The starting design is a helical minibinder of 74 residues, set against a VRR-NUC domain-containing protein. Every structure and outcome here is predicted, and none is measured.

Target sequence: MTEHEIQKLIQVALSQHKCSVFRTNVGKVQTIDHRWFDTGLPQGFPDLMGYRWVDNQIFMIEVKTKTGKPRKDQLKFHEFLQSHNVIHGIARSVQDALMIVDGGLVGYGYE

Starting binder: SRARAEAQRAAFDELLAGFGRTYKGYRADPSLPEEFRRERDRLKAEGRRRYGESDPPLARFIDTVLDLLFEFAQ

A model of the two together, with the target as the first chain:
């Protein structure tokens, strides 16, 4: 299963899970009216972000395949999230993503 | 609704693009931290204006993400 396939499954599961979730776009994107703009998100920003409805706590999810490893820019952003106690982690499955969000885990899946 | 969700996503992406321009300006000339902070506050105010009454949880989310991005950039 590819990383993008896993990400789509996670996004669907989270959208049904009493939270709001958004796919992030790093770099340039094309709008509906066909102009390009830079999203402004730094390199290494996680693939998904959102918030829990129960307490408005935000979360960020980096998606990897079973064997995928975070890049250096992703590790740098993880360290920043860790220092700010932001709910975040690496998800390799829907189960990982739900555990991170429900458990409020900080830095799950990073060494 | 789906149409409403898509409009909210487009508006959210527009606010993030505003941050991106501000961040690129700050990286080009980091001696101007007041301008960077002022633009952050303008973007947060815009998010509150658009969503503060109609979708308060989204407005809070935007505020938090902008604060984190501003702190990461410093």
């Amino acid at each position: 299963m590819t990383e993008h396939e896993i990400q789509k499954l996670i996004q669907v599961a989270l959208s049904q899970h009493k939270c709001s979730v958004f796919r992030t776009n790093v770099g340039k994107v094309q709008t509906i009216d066909h102009r390009w703009f830079d999203t402004g998100l730094p390199q290494g920003f996680p693939d998904l972000m959102g918030y829990r409805w129960v307490d408005n706590q935000i979360f960020m999810i980096e998606v990897k395949t079973k064997t995928g490893k975070p890049r250096k820019d992703q590790l740098k952003f993880h360290e920043f999230l860790q220092s700010h106690n932001v709910i975040h982690g690496i998800a390799r499955s829907v189960q990982d993503a739900l555990m991170i969000v429900d458990g409020g885990l900080v830095g799950y899946g990073y060494e | 609704s789906r149409a409403r969700a898509e409009a909210q996503r487009a508006a959210f992406d527009e606010l993030l693009a505003g941050f991106g321009r501000t961040y690129k300006g700050y990286r080009a000339d980091p001696s101007l931290p007041e301008e960077f902070r002022r633009e952050r506050d303008r973007l947060k105010a815009e998010g509150r204006r658009r969503y503060g009454e109609s979708d308060p949880p989204l407005a809070r989310f935007i505020d938090t993400v902008l604060d984190l991005l501003f702190e990461f950039a410093q």

The binder meets the target with its first and third helices. Helix 1 lies across the target's Phe37, Gly40, Leu41 and Met49. Helix 3 runs from the target's strands around Phe22, Tyr51 and Ile58 to its helix bearing Phe77, Phe80 and His84. All mutations are in the binder, and each candidate is built on and compared with the incumbent, the best design so far.

Does L16M improve predicted binding? Binder Leu16, in helix 1, rests against target Leu41.

Prediction: No, binding stays about the same. Methionine keeps that contact, so one hydrophobic chain seems to stand in for the other. The starting design remains the incumbent.

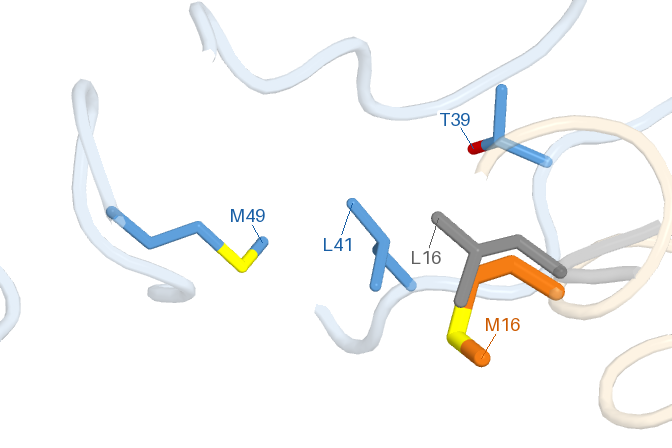
L16M near target Thr39, Leu41 and Met49, with the old side chain gray, the new one orange and target residues blue. These views use one predicted model apiece and draw its polar contacts as dashes; the text follows the consensus of the predictions, so the two can differ.

Does V65M help or hurt? Binder Val65, in helix 3, touches target Met49.

Prediction: Neither. The longer methionine reaches target Phe45 and Met60 instead, apparently an even trade of nonpolar partners.

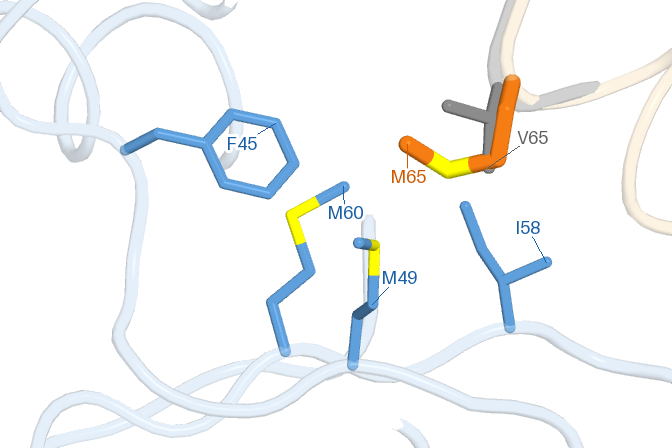
V65M with target Phe45, Met49, Ile58 and Met60.

Does predicted binding rise after A3E? Binder Ala3, early in helix 1, has no steady contact with the target.

Prediction: No, it stays flat. Glutamate finds no partner either, probably because it lies too far from the interface.

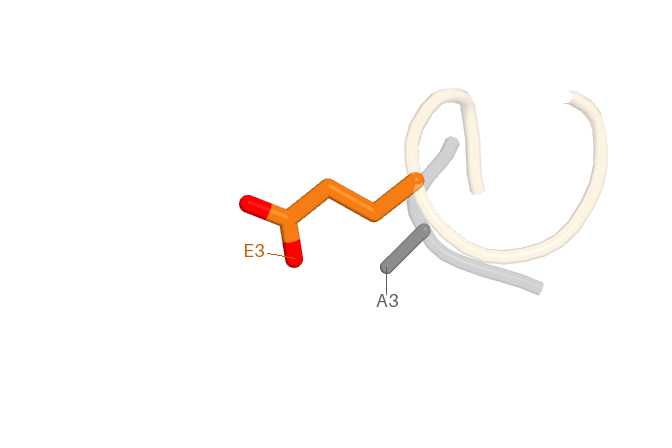
A3E, with no target residue near enough to draw.

Does L68Y strengthen modelled binding? Binder Leu68, in helix 3, nestles against target Phe80, His84 and Val86.

Prediction: No, binding is about the same. Tyrosine meets the same residues, suggesting that this patch accepts an aromatic ring without rewarding it.

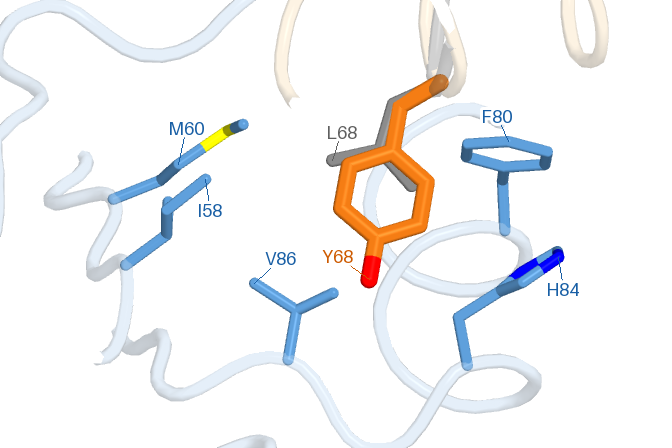
L68Y with target Ile58, Met60, Phe80, His84 and Val86.

Do D13Q and L58K together help or hurt? Binder Asp13, in helix 1, grazes target Phe37, while binder Leu58, in helix 3, brushes target Phe22 and Tyr51.

Prediction: Neither. The glutamine makes no lasting contact, and the lysine lies against target Phe22, perhaps using its hydrocarbon stem much as leucine would.

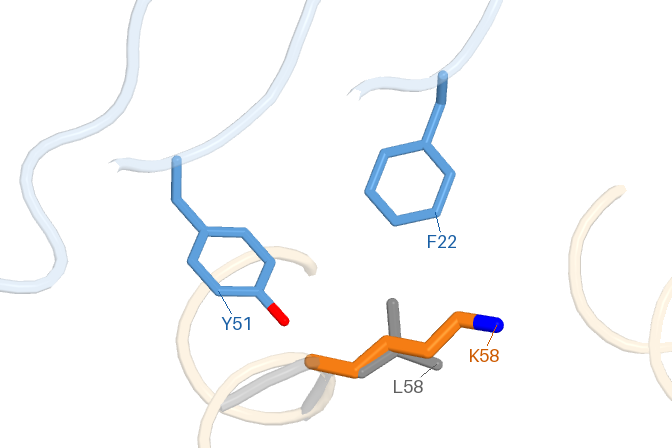
L58K beside target Phe22 and Tyr51.

Does predicted binding rise after E71W and F72Y, both in helix 3? Binder Glu71 touches target Phe80 and His84 and hydrogen-bonds to the latter. Binder Phe72 sits against target Pro42, Phe77 and Phe80.

Prediction: No, it stays level. Both new rings keep the old neighbours, but the hydrogen bond disappears. Added aromatic surface may offset that loss, though the two mutations cannot be judged separately.

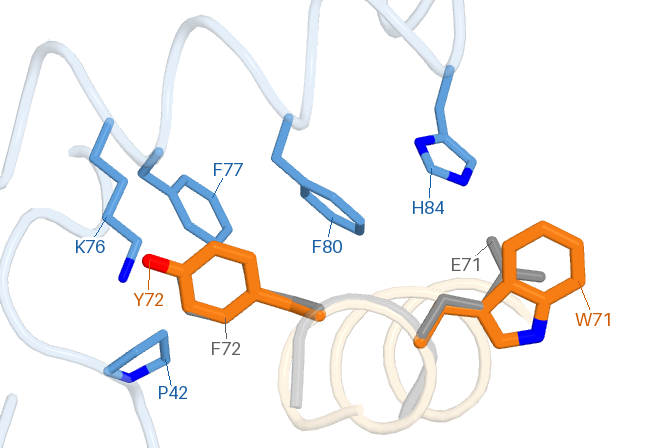
E71W and F72Y with target Pro42, Lys76, Phe77, Phe80 and His84.

Does R9Q improve predicted binding? Binder Arg9, in helix 1, lies close to target Arg23, which is also positively charged.

Prediction: Yes, binding goes up greatly, and this candidate becomes the incumbent. Glutamine settles against target Phe22 and Arg23 and hydrogen-bonds to the Arg23 backbone. The likely reason is that a neutral amide removes the repulsion while supplying a polar link. Nearby, binder Asp13 gains a hydrogen bond to target Asn25, and binder Phe19 and Tyr23 meet target Leu41 and Pro42, respectively. In exchange, binder Leu16 and Leu69 lose packing on that same loop.

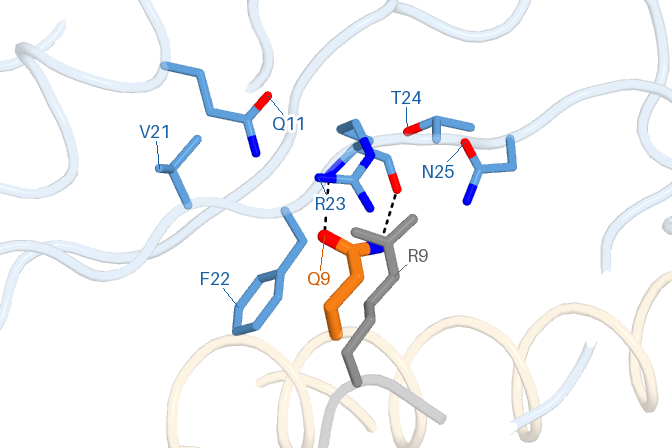
R9Q with target Phe22, Arg23, Thr24 and Asn25.

Does F61M help or hurt? Binder Phe61, in helix 3, sits among target Phe22, Met49, Gly50, Tyr51 and Ile58.

Prediction: It hurts badly. Methionine loses target Met49 but keeps the others, and a thin, flexible chain probably fills this site less well than a broad ring. Binder Leu16 and Leu69 regain loop contacts, while binder Tyr23 leaves target Pro42 and binder Arg60 loses a hydrogen bond to target Asn56.

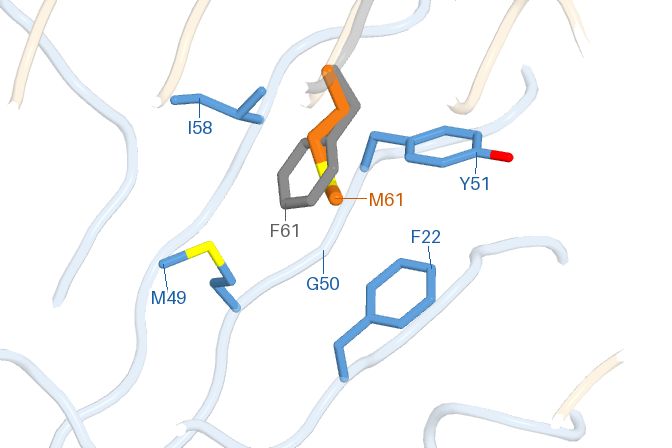
F61M with target Phe22, Met49, Gly50, Tyr51 and Ile58.

Does predicted binding rise after Q8I? Binder Gln8, in helix 1, leans on target Phe22.

Prediction: No, it falls. Isoleucine still touches that ring, and binder Leu16 and Leu69 regain loop contacts, so the contacts do not explain the drop. A side chain that branches next to the backbone may suit the helix less well.

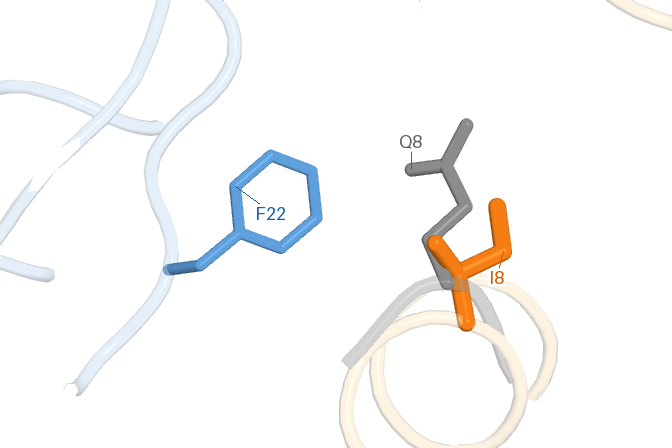
Q8I beside target Phe22.

Does L16M strengthen modelled binding with R9Q in place? Binder Leu16 now only grazes target Leu41.

Prediction: No, binding stays about the same. Methionine touches it just as lightly, which probably leaves little to distinguish the two.

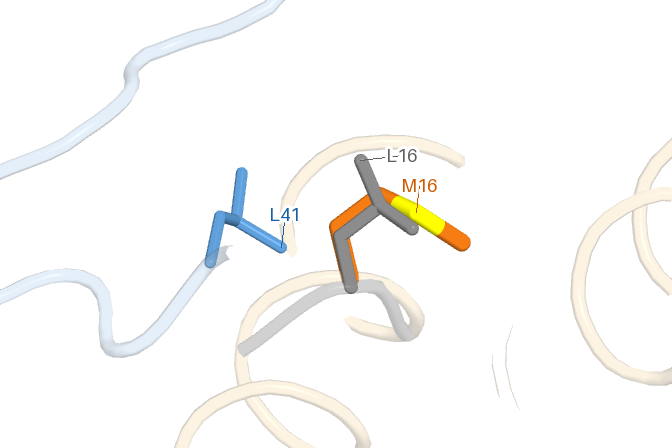
L16M beside target Leu41.

Do D13P and A17Q, both in helix 1, help or hurt? Binder Asp13 hydrogen-bonds to target Asn25, and binder Ala17 has no consistent partner.

Prediction: They hurt. Proline loses the hydrogen bond, and glutamine merely skims target Phe37, Asp38 and Thr39. Binder Phe19 and Glu71 also lose packing, although binder Leu69 gains some. Proline lacks the backbone NH that a helix uses, making it a plausible cause, but neither mutation is tested alone.

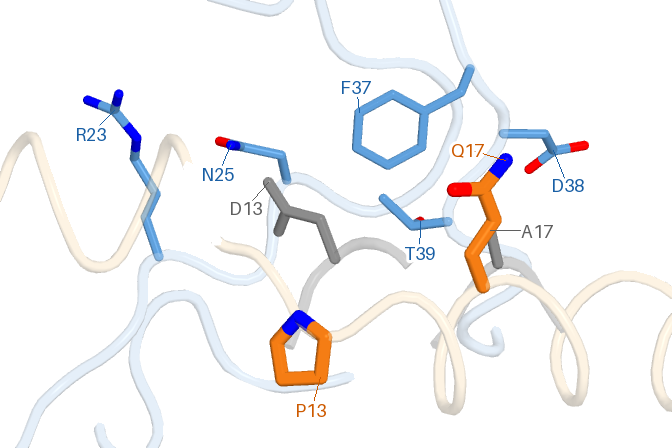
D13P and A17Q with target Arg23, Asn25, Phe37, Asp38 and Thr39.

Does predicted binding rise after Q8R and R60P? Binder Gln8 touches target Phe22, while binder Arg60, in helix 3, rests on target Asn56 and hydrogen-bonds to it.

Prediction: No, it falls. The new arginine hydrogen-bonds to target Tyr51, and the new proline has no steady contact. Binder Pro56 meets target Trp53, binder Pro57 trades packing on target Tyr51 for a backbone hydrogen bond, and binder Tyr23 leaves target Pro42. Proline may distort the start of helix 3, though either mutation could be responsible.

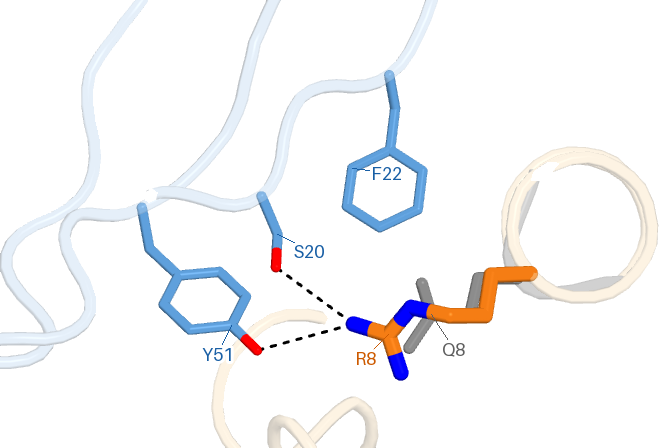
Q8R with target Ser20, Phe22 and Tyr51.

Does L58V improve predicted binding? Binder Leu58 lightly touches target Phe22 and Tyr51.

Prediction: No, it binds worse. Valine sits against target Tyr51, but binder Gln8 loses its hold on target Phe22. Since lysine is tolerated here in an earlier paired candidate, valine's short, branched shape may be the problem.

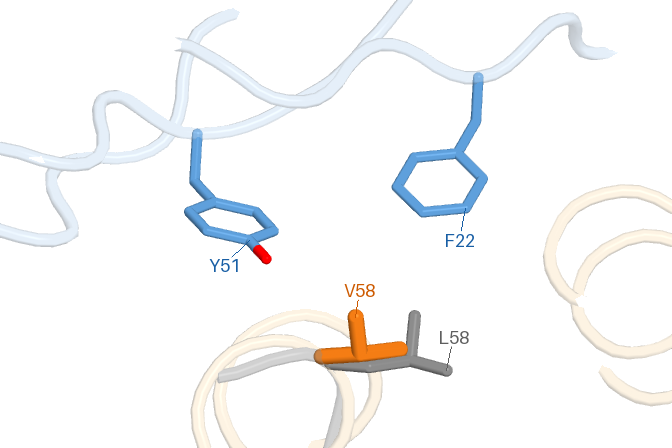
L58V beside target Phe22 and Tyr51.

Does Q8V help or hurt? In the incumbent, binder Gln8 lies against target Phe22.

Prediction: It hurts. Valine keeps the contact and binder Glu6 gains a salt bridge to target Arg23, but binder Tyr23 slips off target Pro42. Valine branches as isoleucine does, supporting the inference that this helical position prefers glutamine to such shapes.

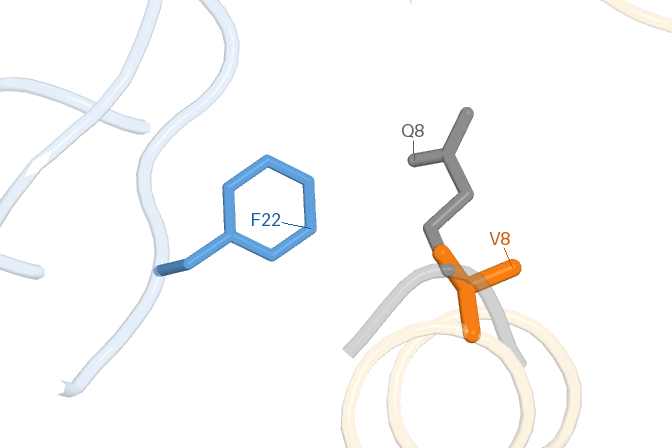
Q8V beside target Phe22.

Does predicted binding rise after R42A? Binder Arg42, in helix 2, makes no steady target contact.

Prediction: No, it stays flat. Alanine makes none either. The hydrogen bond from binder Arg60 to target Asn56 disappears, which suggests that it contributes little.

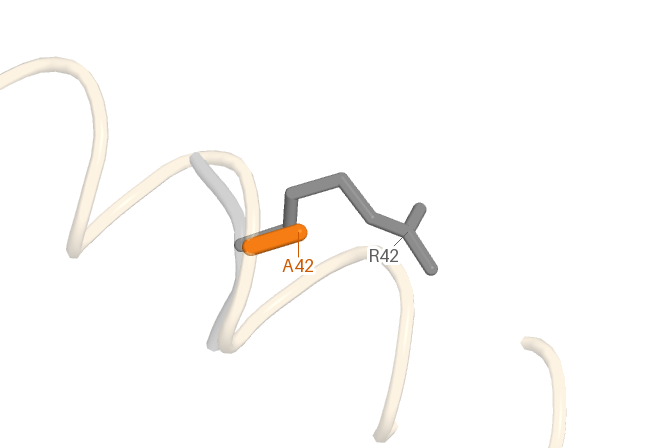
R42A, with no target residue near enough to draw.

Do E35Q and T64A strengthen modelled binding? Binder Glu35, in helix 2, has no regular target partner, and binder Thr64, in helix 3, rests on target Ile58.

Prediction: No, binding stays about the same. Glutamine remains out of contact, and the smaller alanine only brushes target Ile58, so threonine's packing appears dispensable in this pair.

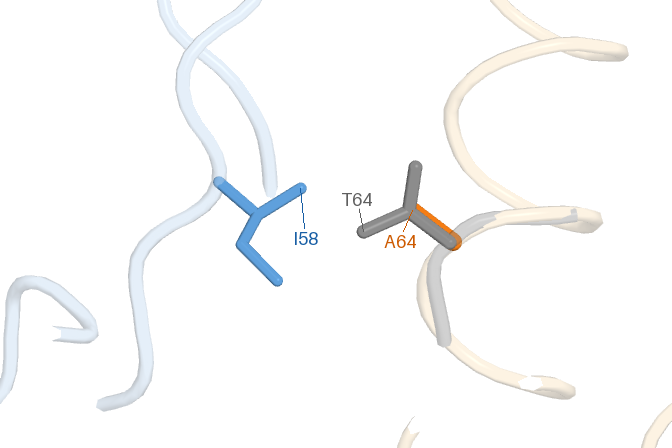
T64A beside target Ile58.

Do Y23Q and E71R help or hurt? Binder Tyr23, in helix 1, lies on target Pro42. Binder Glu71 touches target Phe80 and His84, with a hydrogen bond to the histidine.

Prediction: They hurt badly. Glutamine just grazes target Gly40, and arginine retains only target Phe80. Binder Phe19 shifts from target Leu41 to Gly40, while binder Leu16 and Leu69 pick up that leucine. Losing both the ring against proline and the link to histidine may loosen two parts of the interface, but the share of each is unknown.

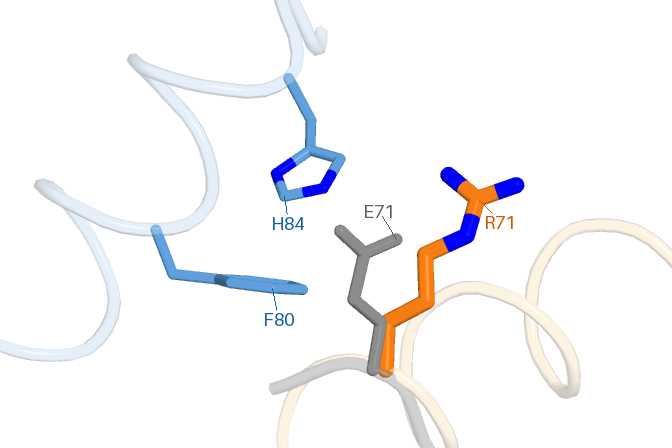
E71R beside target Phe80 and His84.

Does predicted binding rise after L15A and L32G? Binder Leu15, in helix 1, and Leu32, in helix 2, have no steady target contacts.

Prediction: Yes, it rises, and both mutations join R9Q in the incumbent. Neither new residue engages the target, so direct contacts do not explain the gain. Smaller side chains might let the helices settle differently, and any credit belongs to the pair.

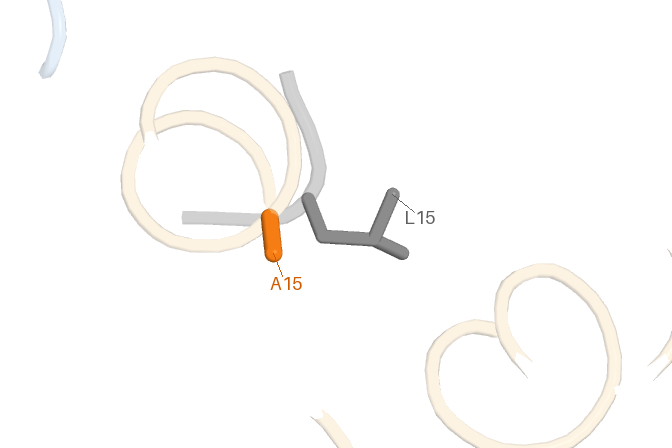
L15A, with no target residue near enough to draw.

Does L16M improve predicted binding in this new incumbent? Binder Leu16 now sits against target Thr24 and Leu41.

Prediction: No, binding stays about the same. Methionine keeps target Leu41 and gives up Thr24, again suggesting that either hydrophobic side chain serves. Leucine stays.

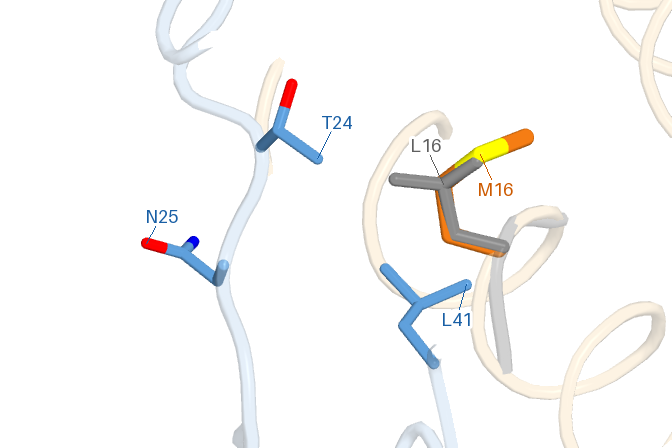
L16M with target Thr24, Asn25 and Leu41.

The best design overall carries R9Q, L15A and L32G, and is predicted to bind far better than the start, with a confidently modelled interface.

Final binder: SRARAEAQQAAFDEALAGFGRTYKGYRADPSGPEEFRRERDRLKAEGRRRYGESDPPLARFIDTVLDLLFEFAQ

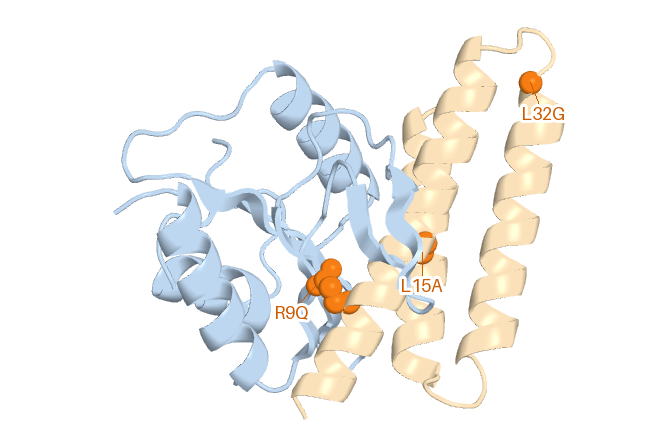
The whole final complex, with the target pale blue, the binder pale orange and the side chains changed by R9Q, L15A and L32G as orange spheres.

Against this target, the predictions favor a hydrophobic face with well-placed polar residues. The clearest preferences are neutral glutamine at binder position 9, facing target Arg23, and a phenylalanine ring at 61, among target Phe22, Met49 and Tyr51. Binder Phe12, Leu16, Phe19 and Tyr23 cover the target's strands and its loop around Pro42, while binder Leu68, Leu69 and Phe72 meet the target helix around Phe77 and Phe80. Methionine at 16 or 65 and tyrosine at 68 are tolerated but bring no predicted gain.

The predictions also favor keeping binder Gln8 and Leu58 and, on the weaker evidence of paired mutations, Asp13, Tyr23 and small residues at 15 and 32. They argue against arginine at 9, methionine at 61, valine or isoleucine at 8, and valine at 58. Less certainly, they discourage proline at 13 or 60 within the binding helices, and arginine at 71, which fares badly together with Y23Q.